# Mutating a nanobody against bacteriohemerythrin

Target, bacteriohemerythrin from uncultured Anaeromusa sp.: MMKMAFMEWCDKYMLGLKEVDEQHEQLFDIVNQLHQAVVEGADQSVVGAILDDLIDYTVDHFATEERLFLAQEYPQYEEHKKEHDLLTQQALEIQEKFRAKEITVTFELLDFLSDWLKNHTTDSDLKYAQFSAISKS

Starting nanobody, numbered sequentially along its chain: QVQLQESGGGLVQAGGSLRLSCAASGSTFIILDEGWYRQAPGKLRELVAAISSRGRIYYADSVKGRFTISRDNAKNTVYLQMNSLKAEDTAVYYCNAFAEVNGERGLYWGQGTQVTVSS

Backbone model:
């Protein structure tokens, strides 16, 4: 039987911004790795390593977007950056609690991470993509 | 603040190579992302290549396979190796750093170096 990915990458997430699209697809992949590790009952050190990788990649990805925003003088930079900062804070709190063994990675947490990534991509990043397309034309 | 110094530009024949360097200096900064942009006369500045502090690399389609970005962390220097140069690569090339200084993120630019590719 073919396995169905927890997060299916598809054309609706494509923004037309090659660097950003590549990073979003990678973020989907890391979330899928985390989901698979939980489903398979992997050791908590393995789950923790994937969670760390997800957070590291997310921080790096937000830096990429913010660089692009400033380079194009994106008018909603400050509003978008606040969204990045809030998501980063939430992710770091999850990481801290996981390392302190106060939480585990549950399916509810996986749903939060999935919804978080989908909503950010299809709302805030889409607004930037629309601005960027107009500025180039 | 962060100061960027480019070097390595010049005149080269089509098919030739150049290596650009960008040395970063200054007090107390954290580099998040570095890259090279270029601007030809009458055109918008465009991203050519970028490298994150974690080593993730991006290239514009127009330069893939011909240009290579790399970083020497010990020297705080980013390089752009440009091979198989074409007339279309003629531009002013700007080094750029996205950095955090005293908790604030900002863009820092070099003054630019001219690359001219003759046919």
């Amino acid at each position: 039987m073919m396995k169905m990915a927890f997060m299916e990458w598809c054309d609706k997430y494509m923004l037309g911004l090659k660097e950003v699209d590549e990073q979003h697809e990678q973020l989907f992949d890391i979330v899928n790795q985390l989901h698979q590790a939980v489903v398979e009952g992997a050791d908590q050190s393995v789950v923790g390593a994937i969670l760390d990788d997800l957070i590291d990649y997310t921080v790096d990805h937000f830096a990429t977007e913010e660089r692009l925003f400033l380079a194009q003088e994106y008018p909603q930079y400050e509003e978008h950056k606040k969204e990045h900062d809030l998501l980063t804070q939430q992710a770091l709190e999850i990481q801290e609690k996981f390392r302190a063994k106060e939480i585990t990675v549950t399916f509810e947490l996986l749903d939060f991470l999935s919804d978080w990534l989908k909503n950010h991509t299809t709302d805030s990043d889409l607004k930037y993509a629309q601005f960027s397309a107009i500025s180039k034309s | 603040q962060v100061q960027l110094q480019e070097s390595g530009g010049g005149l080269v024949q089509a098919g030739g190579s150049l290596r650009l360097s960008c040395a970063a200096s200054g007090s107390t900064f954290i580099i998040l992302d570095e890259g090279w942009y270029r601007q030809a006369p009458g055109k918008l500045r465009e991203l050519v290549a970028a490298i994150s502090s974690r080593g993730r690399i991006y290239y514009a389609d127009s330069v893939k396979g011909r240009f290579t970005i790399s970083r020497d962390n010990a020297k705080n220097t980013v390089y752009l190796q440009m091979n198989s140069l074409k007339a279309e690569d003629t531009a002013v090339y700007y080094c750029n750093a996205f950095a955090e200084v005293n908790g604030e993120r900002g863009l820092y630019w070099g003054q630019g170096t001219q690359v001219t590719v003759s046919s």

All structures and binding effects described here are computed predictions, not measurements.

## 1. G106V

Introduced into the starting design, our first baseline, G106V produces a predicted loss in binding. The binder's G106, in CDR3, only grazes target L70, and with valine the complex cannot be placed confidently. The loop may need glycine's flexibility or small size.

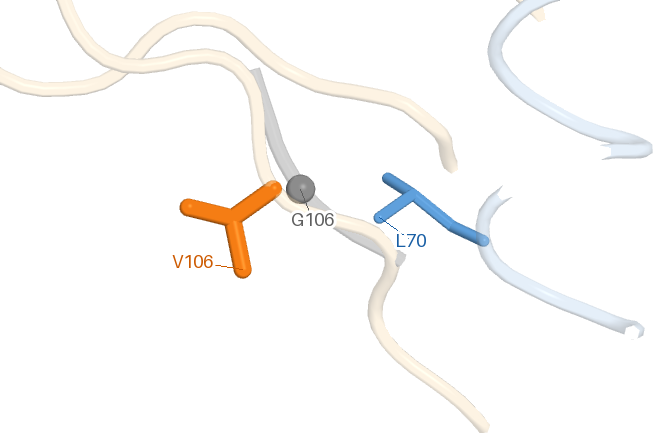
G106V near target L70, with the old side chain in gray, the new one in orange and the target in blue. Dashes in these pictures mark polar contacts in a single prediction; the text goes by what most predictions agree on, which may be fewer bonds.

## 2. L32Y/R56S

Versus the baseline, L32Y/R56S is predicted to bind far worse. The binder's L32 (CDR1) brushes target A63, while its R56 (CDR2) packs on target Y57 and forms a salt bridge with D60. No reliable pose remains, and either the added bulk or the lost charge could be responsible.

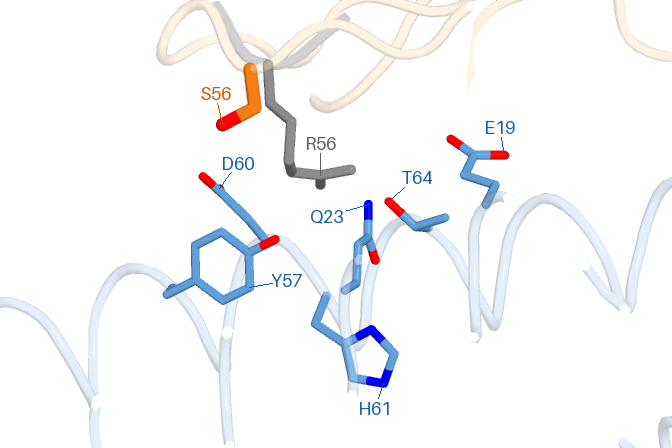
R56S near target Y57 and D60.

## 3. L107F

The model indicates severely impaired binding for L107F. In CDR3, the binder's L107 rests against target R67, L70 and A71. Phenylalanine is also hydrophobic, yet yields no credible complex, suggesting that its rigid ring fits this helical surface poorly.

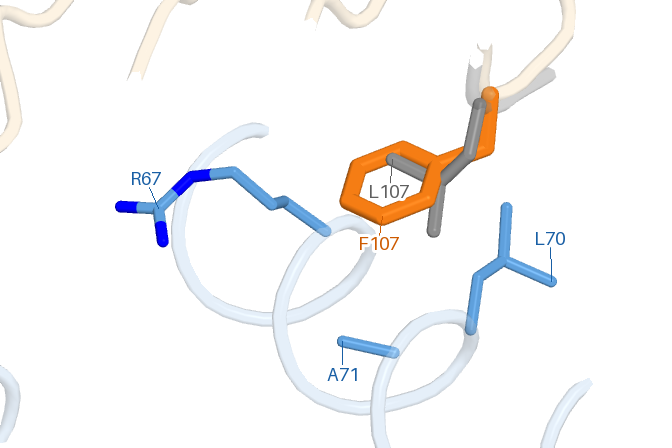
L107F laid onto the earlier pose, beside target R67, L70 and A71.

## 4. Y58H

In the baseline, Y58H produces a large predicted loss in binding. The binder's Y58, in CDR2, lies against target K18 and E19; with histidine, the pose becomes uncertain. A smaller, more polar ring probably covers their aliphatic stems less well.

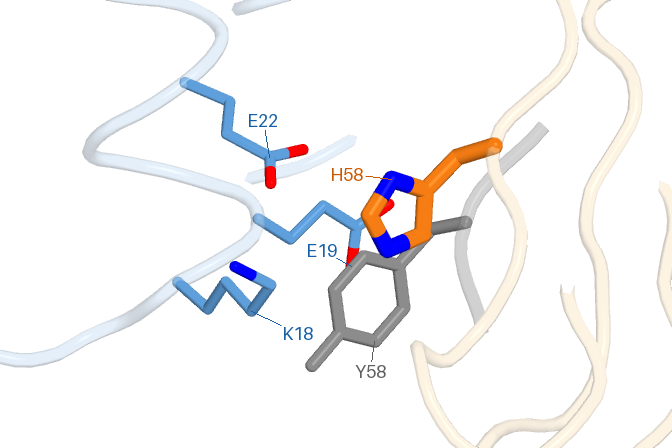
Y58H near target K18, E19 and E22.

## 5. R56T

Compared with the baseline, R56T is expected to bind worse. Threonine cannot reproduce the arginine's salt bridge to target D60 and has less reach toward Y57. No dependable pose emerges, so this baseline appears to rely on those contacts.

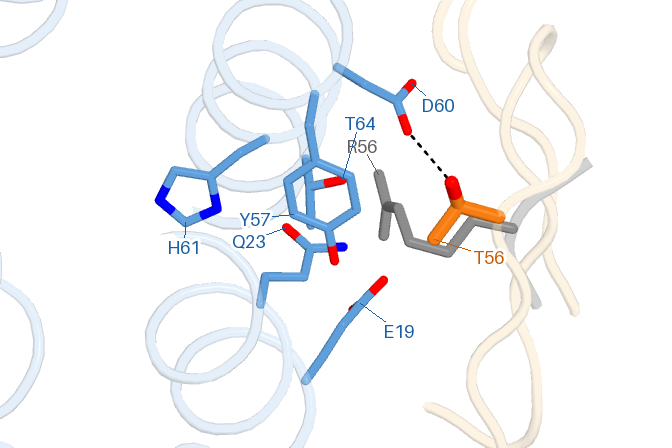
R56T beside target Y57 and D60.

## 6. F98L

For F98L, the model predicts improved binding. The binder's F98, in CDR3, packs on target A63, E66, R67 and L70, whereas leucine retains only A63. However, the binder's D33 now packs on target A63 and T64 and hydrogen-bonds to T64. Removing the ring may let CDR1 settle closer to the helix. This candidate becomes the baseline.

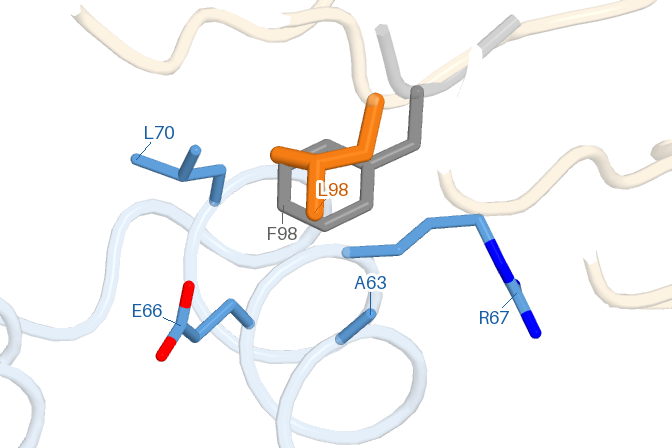
F98L with target A63, E66, R67 and L70.

## 7. D33T

Added to the new baseline, D33T causes a steep loss in predicted binding. Besides its contacts with target A63 and T64, the binder's D33 forms a salt bridge with target R67. Threonine leaves the docking unresolved, suggesting that this bridge outweighs any repulsion from nearby target E19.

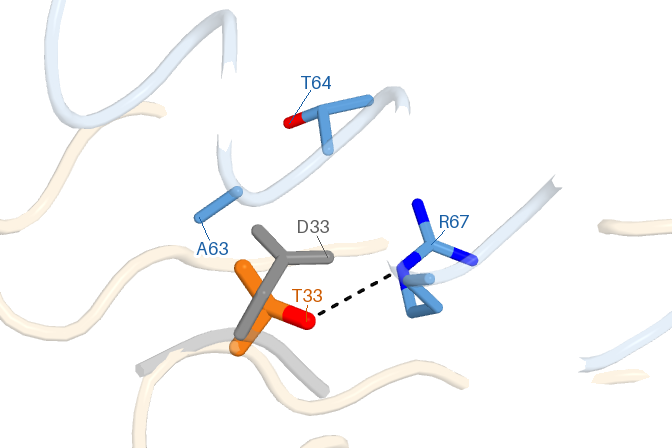
D33T with target A63, T64 and R67.

## 8. R56T

Against the baseline, which now contains L98, R56T is predicted to bind better. The arginine's salt bridges to target D53 and D60 give way to light threonine contacts with Q23, Y57 and D60. Meanwhile, the binder's R54 pairs with target D53, its S53 hydrogen-bonds to target D60, and its L98 packs on target R67.

The same mutation was unfavorable alongside F98. Plausibly, L98 seats the binder so that neighboring residues can take over the arginine's partners. R56T is carried forward.

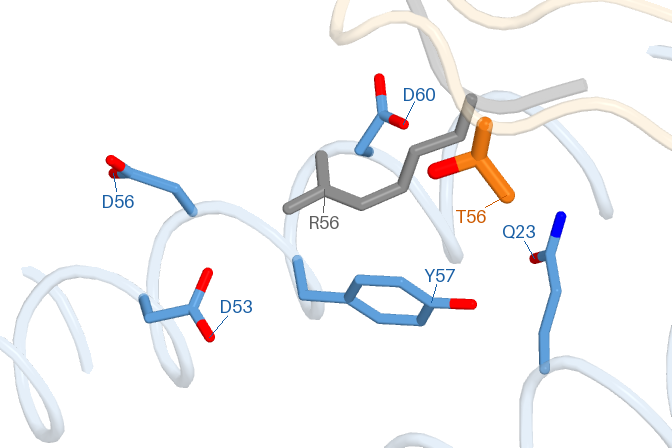
R56T among target Q23, D53, Y57 and D60.

## 9. D33H

Modelling of D33H gives strongly impaired binding. Histidine keeps the packing on target A63, T64 and R67 and hydrogen-bonds to the latter two, but the salt bridge disappears. The binder's S53 also loses its hydrogen bond to target D60, and its N96 leaves target R67. Hydrogen bonding appears a poor substitute for negative charge here.

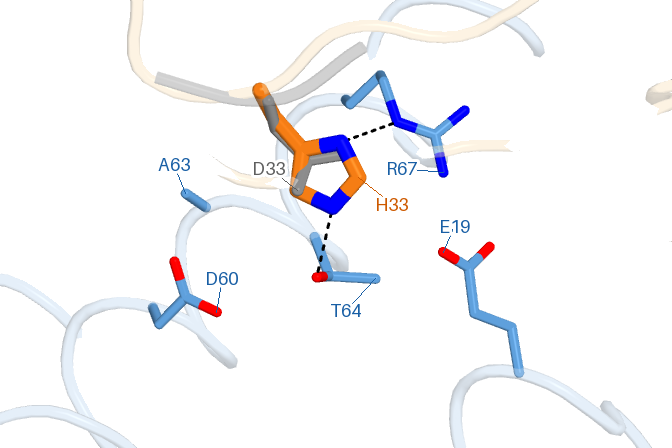
D33H near target A63, T64 and R67.

## 10. G55D

Introduced into the baseline, G55D produces a large predicted loss in binding. Neither residue at this CDR2 position makes steady contact with the target, although the binder's L98 loses its packing on target R67. The contacts do not readily explain so large an effect; the loop may need glycine's backbone freedom.

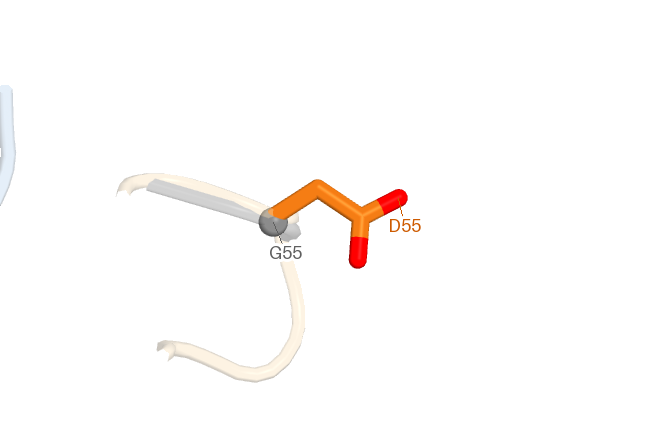
G55D with the old binder laid onto the new pose and no target residue close enough to draw.

## 11. S53E

Versus the baseline, S53E is computed to bind far worse. The binder's S53, in CDR2, hydrogen-bonds to target D60. Glutamate gives no trustworthy pose, probably because it brings a longer, negative side chain up to that carboxylate.

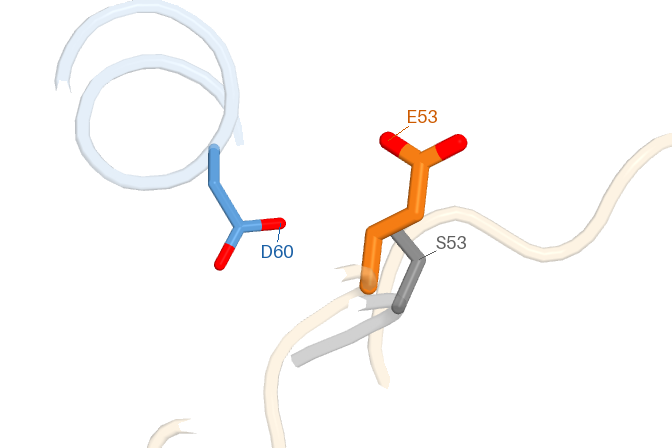
S53E laid onto the earlier pose, next to target D60.

## 12. S52R

The prediction for S52R is greatly impaired binding. The binder's S52 also hydrogen-bonds to target D60. Arginine might seem a good partner for an acid, but the model finds no convincing arrangement. The site may be too tight for it, and target R67 could repel it.

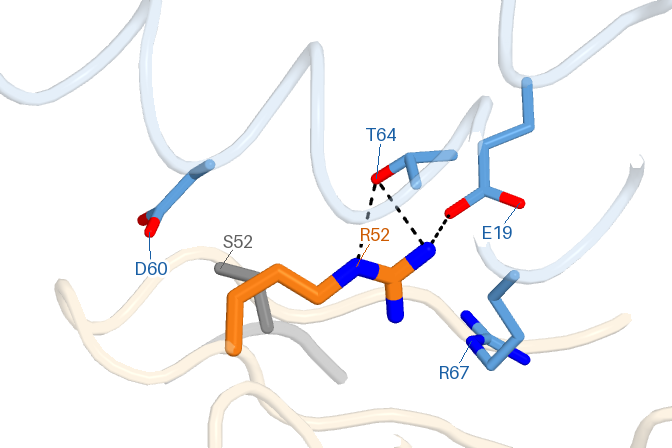
S52R near target E19, D60, T64 and R67.

## 13. I57T/Y58F

In the baseline, I57T/Y58F produces essentially no net change in predicted binding. The binder's I57 has no steady contact, while T57 grazes target E22. F58 preserves the tyrosine's packing on target K18, E19 and E22, suggesting that the ring matters more than the hydroxyl. Elsewhere, the binder's K64 gains a salt bridge to target E22, and its L44 leaves target K136. Neither mutation is kept.

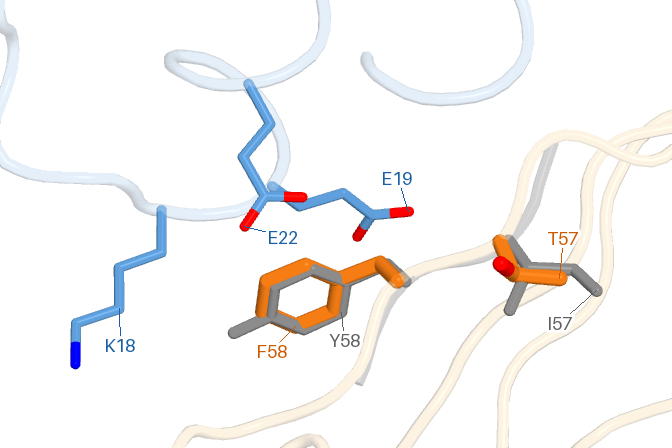
I57T/Y58F beside target K18, E19 and E22.

## 14. S53A/E100T

Relative to the baseline, S53A/E100T is predicted to bind better. The binder's A53 hydrogen-bonds to target D60 through its backbone, so the serine hydroxyl appears dispensable. Position 100, in CDR3, has no steady contact before or after, though removing its charge might suit this acid-rich site. The contacts do not reveal which mutation helps. Both join the baseline.

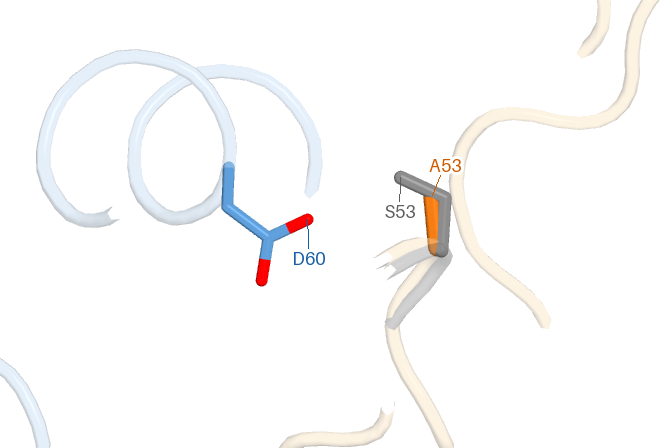
S53A next to target D60.

## 15. D33K

For D33K, the model reports severely impaired binding. Lysine replaces the binder's salt-bridging aspartate with a positive charge facing target R67, and no pose is well supported. Any attraction to target E19 seems insufficient to compensate.

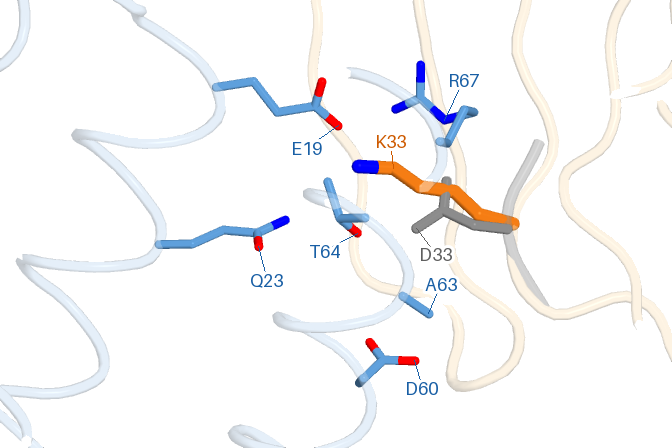
D33K laid onto the earlier pose, near target E19, T64 and R67.

## 16. D33H/E34L

Placed in the baseline, D33H/E34L produces a large loss in expected binding. It removes both CDR1 acids near target R67: the salt-bridging D33 and the lightly touching E34. The binding geometry is left uncertain. D33H was already unfavorable alone, so the leucine's own effect is unknown.

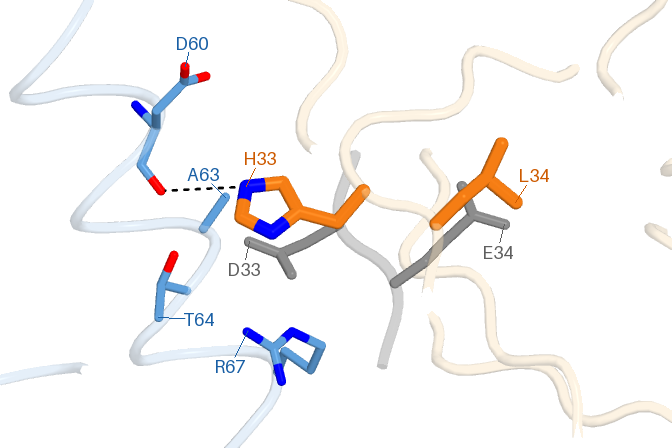
D33H/E34L near target D60, A63, T64 and R67.

## 17. T56R/L98Y

Versus the baseline, T56R/L98Y is modelled to bind worse. The binder's R56 packs on target Y57, as threonine does, without recovering its salt bridges. Y98 keeps the leucine's contacts with target A63, E66 and R67, reaches L70, and hydrogen-bonds to E66 and Y77. The binder's R105 also gains a salt bridge to target D85.

However, the binder's A53 loses its bond to target D60, and its L107 no longer packs on target R67. The larger side chains may unseat the central interface, though their effects cannot be separated.

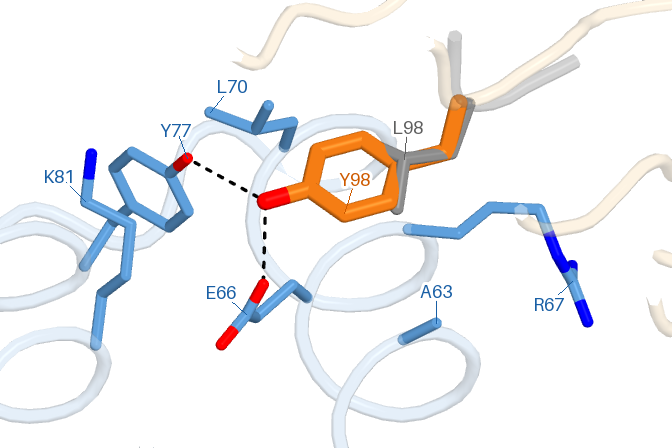
L98Y among target A63, E66, R67, L70 and Y77.

## 18. Y58G/L98I

The computed result for Y58G/L98I is greatly impaired binding, with no secure pose. Glycine removes the ring that covers target K18, E19 and E22, while isoleucine changes the branching against target A63, E66 and R67. Losing the ring is a plausible cause, but L98I is not tested alone.

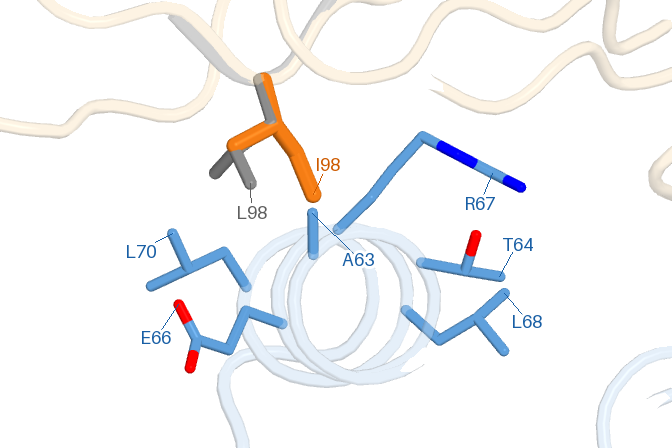
L98I laid onto the earlier pose, near target A63, E66 and R67.

## The final design

The best design is candidate 14, which carries S53A/R56T/F98L/E100T. It has a confidently modelled interface and is predicted to bind far better than the starting nanobody.

Final sequence: QVQLQESGGGLVQAGGSLRLSCAASGSTFIILDEGWYRQAPGKLRELVAAISARGTIYYADSVKGRFTISRDNAKNTVYLQMNSLKAEDTAVYYCNALATVNGERGLYWGQGTQVTVSS

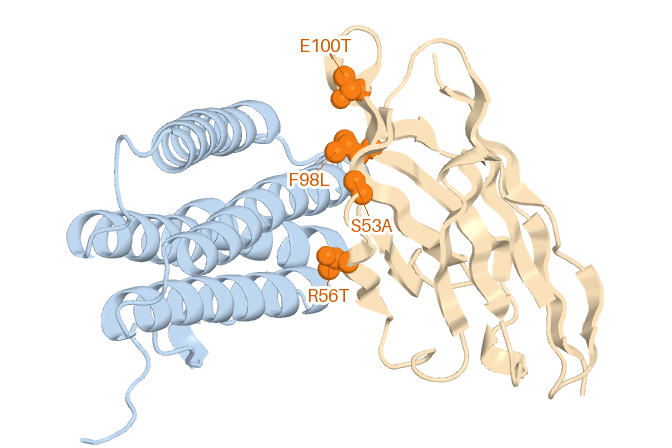
The final complex, with the target in pale blue, the binder in pale orange and the side chains that differ from the start as orange spheres.

## What this target wants

The predictions favor a binder organized around target R67 and D60. At binder position 33, they favor aspartate, which pairs with target R67 and hydrogen-bonds to T64; threonine, histidine and lysine all fare badly. The binder's Y37 also hydrogen-bonds to R67. Leucines at binder positions 98 and 107 suit the helical stretch from target A63 to A71 better than the aromatic residues tried.

Around target D60, the models favor small binder residues: serine at 52, alanine or serine at 53, glycine at 55, and threonine at 56 once L98 is present. The binder's R54 supplies positive charge for target D53 and D56. Binder position 58 appears to need a tyrosine or phenylalanine ring over target K18, E19 and E22. At the edges, the binder's D61 and R105 pair with target K18 and E66, respectively.

The predictions discourage long charged side chains at binder positions 52 and 53, and the replacements tried for glycines 55 and 106. They also caution against judging a mutation by its own contacts, since a smaller residue can be favored when its neighbors fit better as a result.